The surface that the binder covers on this target, a multiubiquitin domain-containing protein from Flammeovirga, is made of strands and adjoining loops, with hydrophobic side chains lying among basic and polar ones. The binder, a 69-residue minibinder, lays two helices against it. Every structure and outcome here is computed, and no affinity has been measured.

Target: MIKKFNNTFDNNNVCDIEDLFKKDRVVIYKPQTYYKFKVDGEKYLSDSVKITGSELFDIAEVNSSNFDIYQITKNGEEKITPEETIDFSKKGIERFIIKKKSFKLLVNASPKLWKNEEISFEEVVILAFGHCDNGNVNKAYTVTYANGPKENRNGSMVKGDKVIVKSKMRFNVTSTDKS

Starting binder: QSEIEMLQRKILRLMKQKQRLLEELEASGFFNAASLKKQIAKVSNEIDITEEQLWDAIDEEERQQRQQQ

The predicted pose of the binder on its target:
Amino acid sequence: MIKKFNNTFDNNNVCDIEDLFKKDRVVIYKPQTYYKFKVDGEKYLSDSVKITGSELFDIAEVNSSNFDIYQITKNGEEKITPEETIDFSKKGIERFIIKKKSFKLLVNASPKLWKNEEISFEEVVILAFGHCDNGNVNKAYTVTYANGPKENRNGSMVKGDKVIVKSKMRFNVTSTDKS
Amino acid sequence: QSEIEMLQRKILRLMKQKQRLLEELEASGFFNAASLKKQIAKVSNEIDITEEQLWDAIDEEERQQRQQQ
Repeated sequence: MIKKFNNTFDNNNVCDIEDLFKKDRVVIYKPQTYYKFKVDGEKYLSDSVKITGSELFDIAEVNSSNFDIYQITKNGEEKITPEETIDFSKKGIERFIIKKKSFKLLVNASPKLWKNEEISFEEVVILAFGHCDNGNVNKAYTVTYANGPKENRNGSMVKGDKVIVKSKMRFNVTSTDKS
Repeated sequence: QSEIEMLQRKILRLMKQKQRLLEELEASGFFNAASLKKQIAKVSNEIDITEEQLWDAIDEEERQQRQQQ
């Protein structure tokens, strides 16, 4: 179980993960011990030497579809998946940090920042033109994409479609109306 | 006229060229399909190369801006 650290907490048998990392010391599992760690500077306690990525997303109150969590180790920043298990006793970890997901897309050859792992047809049109006029029967949009992830590498989109994005994914958007 | 703008215009030209070739392929008879498919593959490769150059230019501009800070 992970909980927030606060000033009223009885400091009984607390192992400070960051302190041990900075002193180049190993975290040793002990029964009845709390393991203190930080996520973006906020302090937490685990009653287990093992935590899951899912528990980190839950306690940090961030959605894994919009955010990434990184562990800081001697090798730098390492991304955590929600499914993986983190064992403090087997890996030197200084702290955790949260970053918003960010994807650099090309939309009609213009770079755009997108901050979700998916994008809809309507959202692509809005990135391209600043608006989407779905109710106008005289206006049709053509959306194609390339350099996508393995789930959708290239193709076209119609109203209601969503695709998974990756950085440097390309979209081409045209509109046709009689004006 | 910046390198980024030049590369952006080139990508847009190549996308239009690719679209015209795809329309020709859809309308083509048996004897023209192989030649059109080869031209489409060539244009697609040139788009990919130009896109990589565009990202390199964008990344370089961002790096220079960070050095000024």

Residues named below with numbers above 100 are the target's, and the rest are the binder's. At the start, the first helix meets Asn108, Ala109 and Asn172. The second covers Leu106 and Pro111 and pairs acidic side chains with Lys104, Lys168 and Arg170. Each trial mutates the incumbent, the best design so far, and is compared with it.

Trial 1 changes Glu51 to Asp and Glu62 to Lys. Glu51 rests on Leu106 and forms a salt bridge with Arg170, while Glu62 pairs with Lys104. Predicted binding is far weaker, and no reliable pose emerges. Asp may be too short to do the work of Glu, and Lys puts like charges together, so either could be responsible.

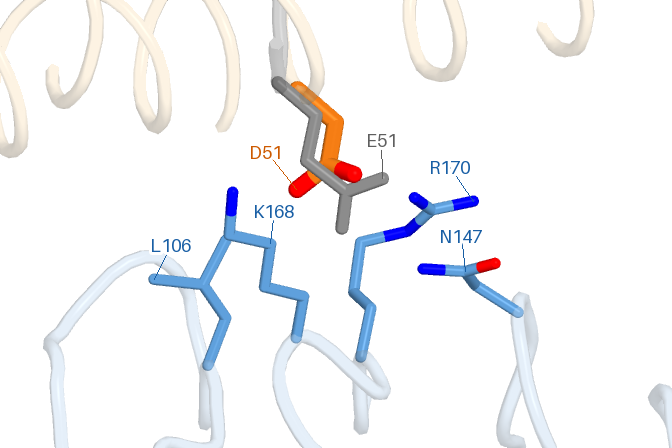
Glu51 to Asp near Leu106 and Arg170, with the old side chain gray, the new one orange and target residues blue. Each close-up shows one of several predicted models, with close polar atoms joined by dashes; a bond that most other predictions lack is treated as absent in the text.

Trial 2 combines Gln8 to Asn with Glu51 to Lys. Gln8 touches Ala109 and hydrogen-bonds to its backbone, and Glu51 again starts beside Arg170. The modelled interaction gets much weaker, leaving the binder's placement uncertain. The shorter amide may miss the backbone, and Arg170 would be expected to repel a lysine.

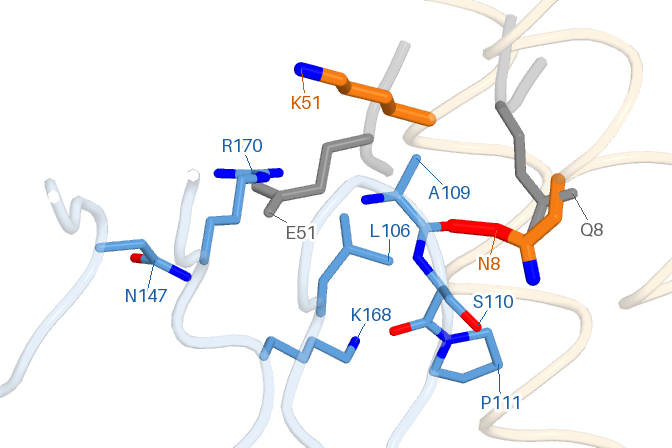
Gln8 to Asn and Glu51 to Lys, with Leu106, Ala109 and Arg170.

In trial 3, Met15 to Gly alters a residue lying against Asn172, and Trp55 to Glu alters one spread across Lys104, Leu105, Leu106 and Lys168. Predicted binding weakens sharply, with no trustworthy complex. Glu probably cannot replace the broad indole surface, even near lysines, while Gly removes a side chain and tends to loosen helices.

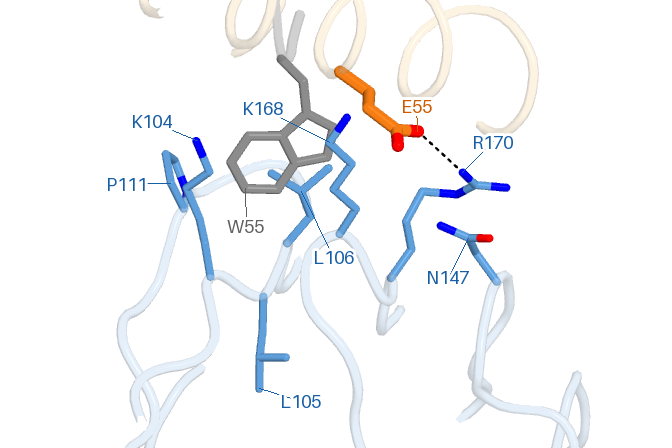
Trp55 to Glu, with Lys104, Leu105, Leu106 and Lys168.

Trial 4 takes Gln8 to Asn at the Ala109 contact and Asp48 to Glu at a salt bridge with Arg170. The modelled interaction is far weaker, and the pose is unresolved. Both mutations keep the functional group and change its reach, which suggests that length matters at one or both sites.

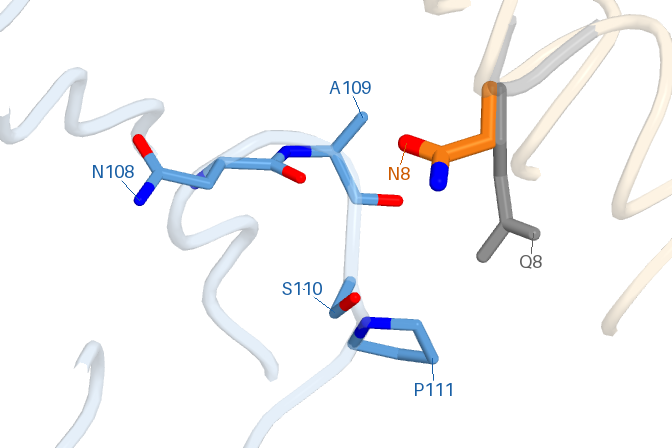
Gln8 to Asn, overlaid on the incumbent's pose beside Asn108, Ala109 and Pro111.

Trial 5 pairs Trp55 to Asp, over the patch around Leu106, with Ile58 to Phe, against Pro111. The result is much weaker predicted binding and no dependable pose. A small acid would likely leave the patch uncovered, though Phe might also crowd the proline.

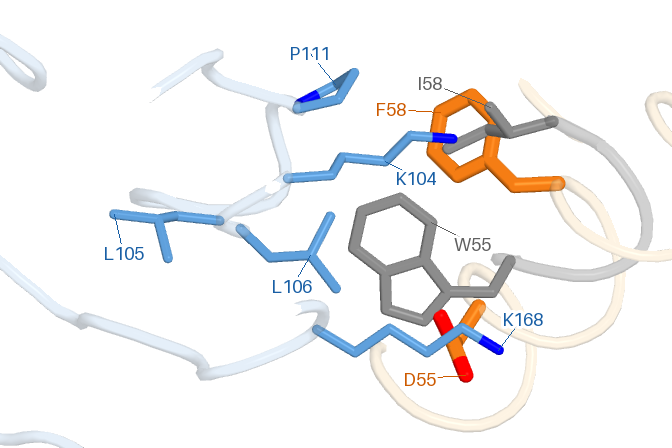
Trp55 to Asp and Ile58 to Phe, with Lys104, Leu106, Pro111 and Lys168.

Trial 6 changes Ile11 to Thr, where the binder touches Ala109, and Glu51 to Ile, where it meets Leu106 and Arg170. The modelled interaction gets stronger, and this design becomes the incumbent. Thr11 still touches Ala109, and Ile51 packs against Leu106 and Arg170 without the salt bridge. A neutral side chain may suit this partly hydrophobic site because burying a charge is costly, although the two mutations are not tested apart.

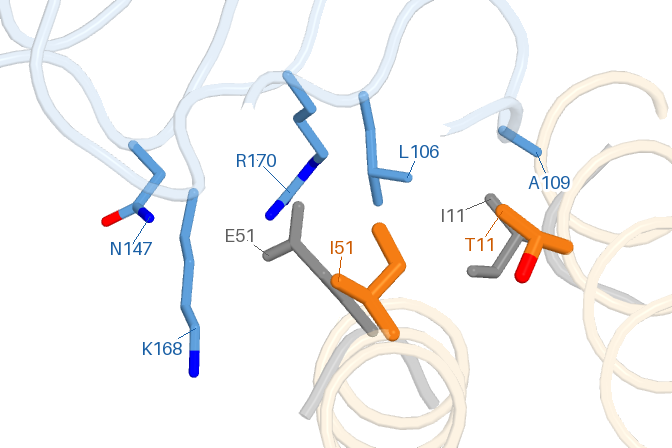
Glu51 to Ile and Ile11 to Thr, with Leu106, Ala109 and Arg170.

Trial 7 brings Leu22 to Glu, at a position with no persistent target contact, and Ile51 to Gln, at the site on Leu106 and Arg170. Predicted binding is stronger, and both mutations are carried forward. Glu22 also makes no lasting contact, whereas Gln51 lies against Arg170 and hydrogen-bonds to it and to Asn172. An amide can donate and accept hydrogen bonds without carrying a charge, a plausible source of the gain. Elsewhere, Met15 reaches Asn108, and Gln19 meets Thr174 and bonds to the Ser175 backbone, while Leu12 leaves Ala109 and Asp59 loses its bridge to Lys104.

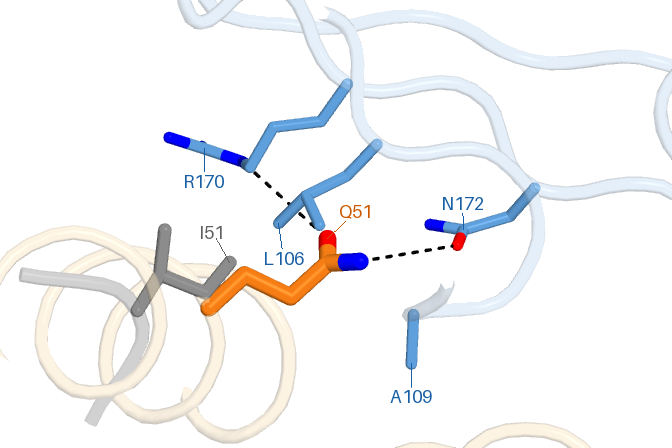
Ile51 to Gln, with Leu106, Arg170 and Asn172.

In trial 8 the mutations are Met15 to Gln and Leu54 to Phe. Met15 lies on Asn108 and Asn172, and Leu54 on Leu106 and Ala109. The modelled interaction becomes much weaker, with no convincing placement. The ring may not fit the leucine's space, or Gln may pack less well than Met.

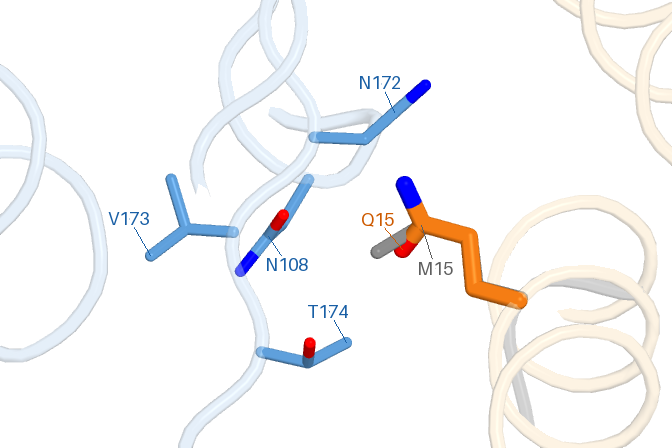
Met15 to Gln, overlaid on the incumbent's pose near Asn108, Asn172 and Thr174.

Trial 9 tests Asp48 to Val, at the Arg170 salt bridge, with Leu54 to Ile, at the contact with Leu106 and Ala109. Predicted binding is essentially unchanged, so the incumbent stays. Val48 only grazes Arg170, and Ile54 keeps Ala109 but loses Leu106. Gln51 picks up Leu106 and a hydrogen bond to the Asn108 backbone, Leu12 shifts from Asn108 to Ala109, and Trp55 loses touch with Arg170. Gains may offset losses, and the salt bridge appears dispensable.

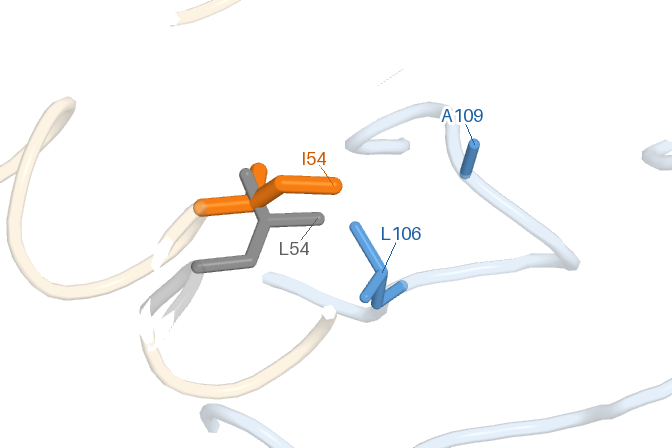
Leu54 to Ile, with Leu106 and Ala109.

Trial 10 makes Leu12 to Met, beside Asn108, and Leu54 to Trp, beside Leu106 and Ala109. Far weaker binding is predicted, and the pose is indeterminate. Together with the Phe and Ile variants, this suggests limited room at position 54, though Met12 may contribute.

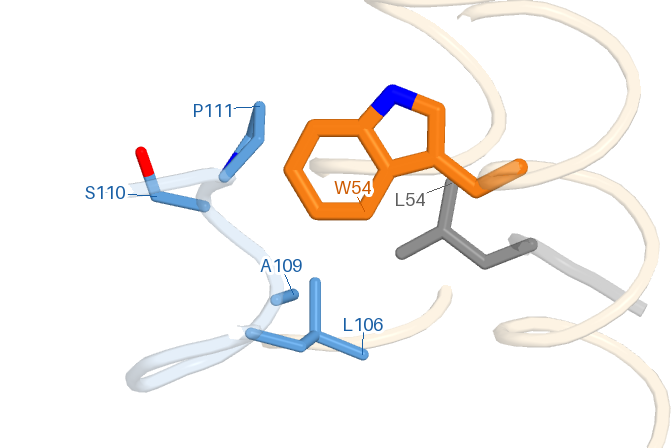
Leu54 to Trp, with Leu106, Ala109 and Pro111.

Trial 11 joins Glu23 to Asp with Gln51 to Arg. Glu23 only brushes Thr176, while Gln51 hydrogen-bonds to Arg170 and Asn172. The modelled interaction weakens greatly, and no reliable complex forms. Because Glu23 is so peripheral, the likelier cause is a long, positive side chain facing Arg170.

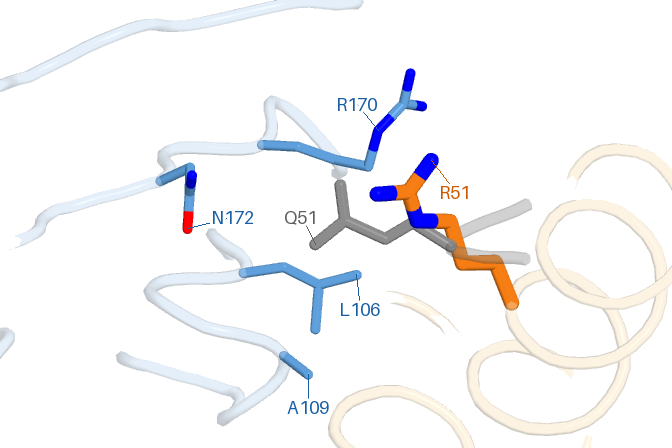
Gln51 to Arg, with Leu106, Arg170 and Asn172.

Trial 12 changes Gln8 to Leu and Gln51 to Tyr, replacing the amides that bond to the Ala109 backbone and to Arg170 and Asn172. Predicted binding is much weaker, without a credible pose. Leu has no side-chain group for hydrogen bonding, and Tyr may be too bulky for a site that accepts Ile and Gln.

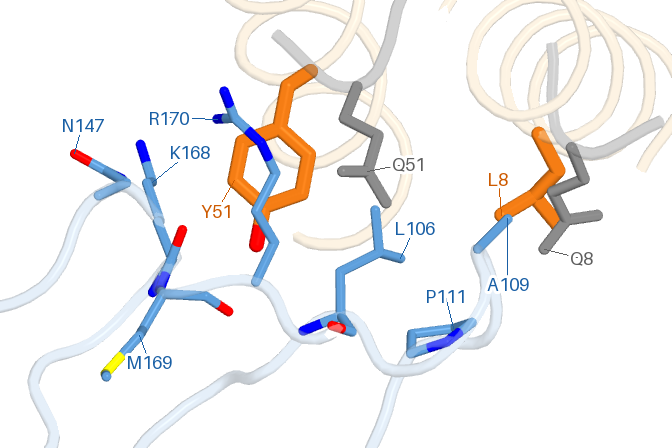
Gln51 to Tyr and Gln8 to Leu, with Leu106, Ala109 and Arg170.

In trial 13, Gln51 to Glu restores the original acid near Arg170 and Asn172, and Leu54 to Gln puts an amide at the contact with Leu106 and Ala109. The modelled interaction gets far weaker, and the placement is uncertain. Since the starting design docks with Glu51, lost hydrophobic packing at 54 is a reasonable suspect, perhaps compounded by the returning charge.

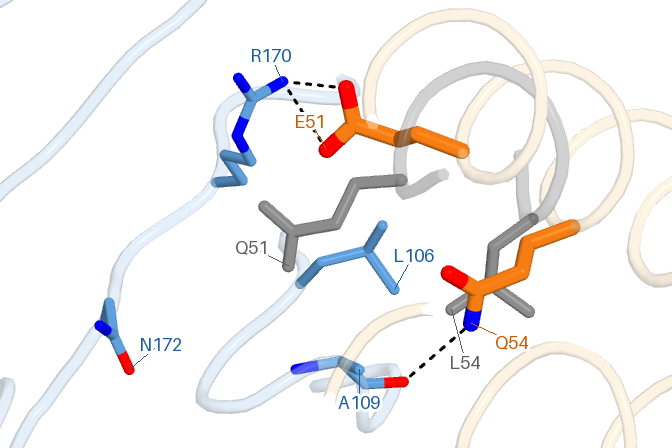
Gln51 to Glu and Leu54 to Gln, with Leu106, Ala109, Arg170 and Asn172.

Trial 14 returns Thr11 to Ile, against Ala109, and changes Asp48 to Ser, at the bridge with Arg170. Predicted binding is stronger, giving a new incumbent. Ile11 keeps the Ala109 contact, and Ser48 hydrogen-bonds to Arg170. Gln51 gains Leu106 and the Asn108 backbone, and Leu12 moves from Asn108 to Ala109, while Met15 loses Asn172 and Gln19 loses Thr174. Similar shifts of Gln51 and Leu12 bring no net gain in trial 9, so they alone do not explain this one. The serine's hydrogen bond or the more hydrophobic Ile11 may help.

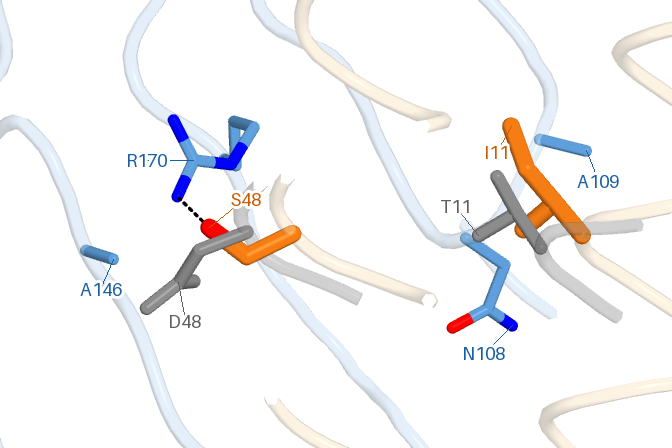
Thr11 to Ile and Asp48 to Ser, with Asn108, Ala109 and Arg170.

Trial 15 applies Asp59 to Trp and Glu62 to Tyr, at the salt bridges with Lys168 and Lys104 respectively. The modelled interaction is much weaker, with no well-defined pose. Aromatic rings can pack against lysines, but here they seem a poor substitute for at least one of the acids.

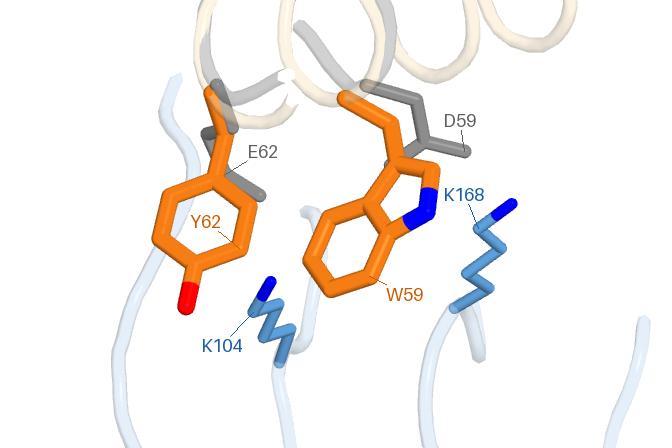
Glu62 to Tyr and Asp59 to Trp, overlaid on the incumbent's pose with Lys104 and Lys168.

The best design overall is that of trial 14, which differs from the start by Leu22 to Glu, Asp48 to Ser and Glu51 to Gln. Its interface is confidently modelled, and its predicted binding is far stronger than the starting binder's.

Final binder: QSEIEMLQRKILRLMKQKQRLEEELEASGFFNAASLKKQIAKVSNEISITQEQLWDAIDEEERQQRQQQ

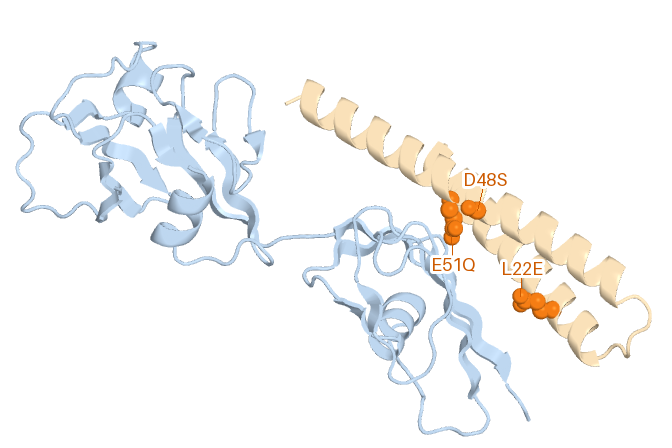
The final complex, with the target pale blue, the binder pale orange and side chains that differ from the start as orange spheres.

The predictions favor a hydrophobic center with Trp55 across Leu106 and the flanking lysines, a leucine-sized aliphatic residue at 54, and Ile58 on Pro111. Near Arg170 they favor neutral hydrogen-bonding groups, Gln at 51 and Ser at 48, while the unmutated Glu52 supplies a salt bridge in the final model. Acids at 59 and 62 complement Lys168 and Lys104. On the first helix, Gln8 and Gln19 bond to the target's backbone, and Ile11, Leu12 and Met15 cover the loop at Asn108 and Ala109.

Because mutations come in pairs, each warning is an inference. The predictions argue against positive or aromatic residues at 51, aromatic or polar ones at 54, acids in place of Trp55, shortening Gln8 or removing its amide, and giving up the acids that face the lysines.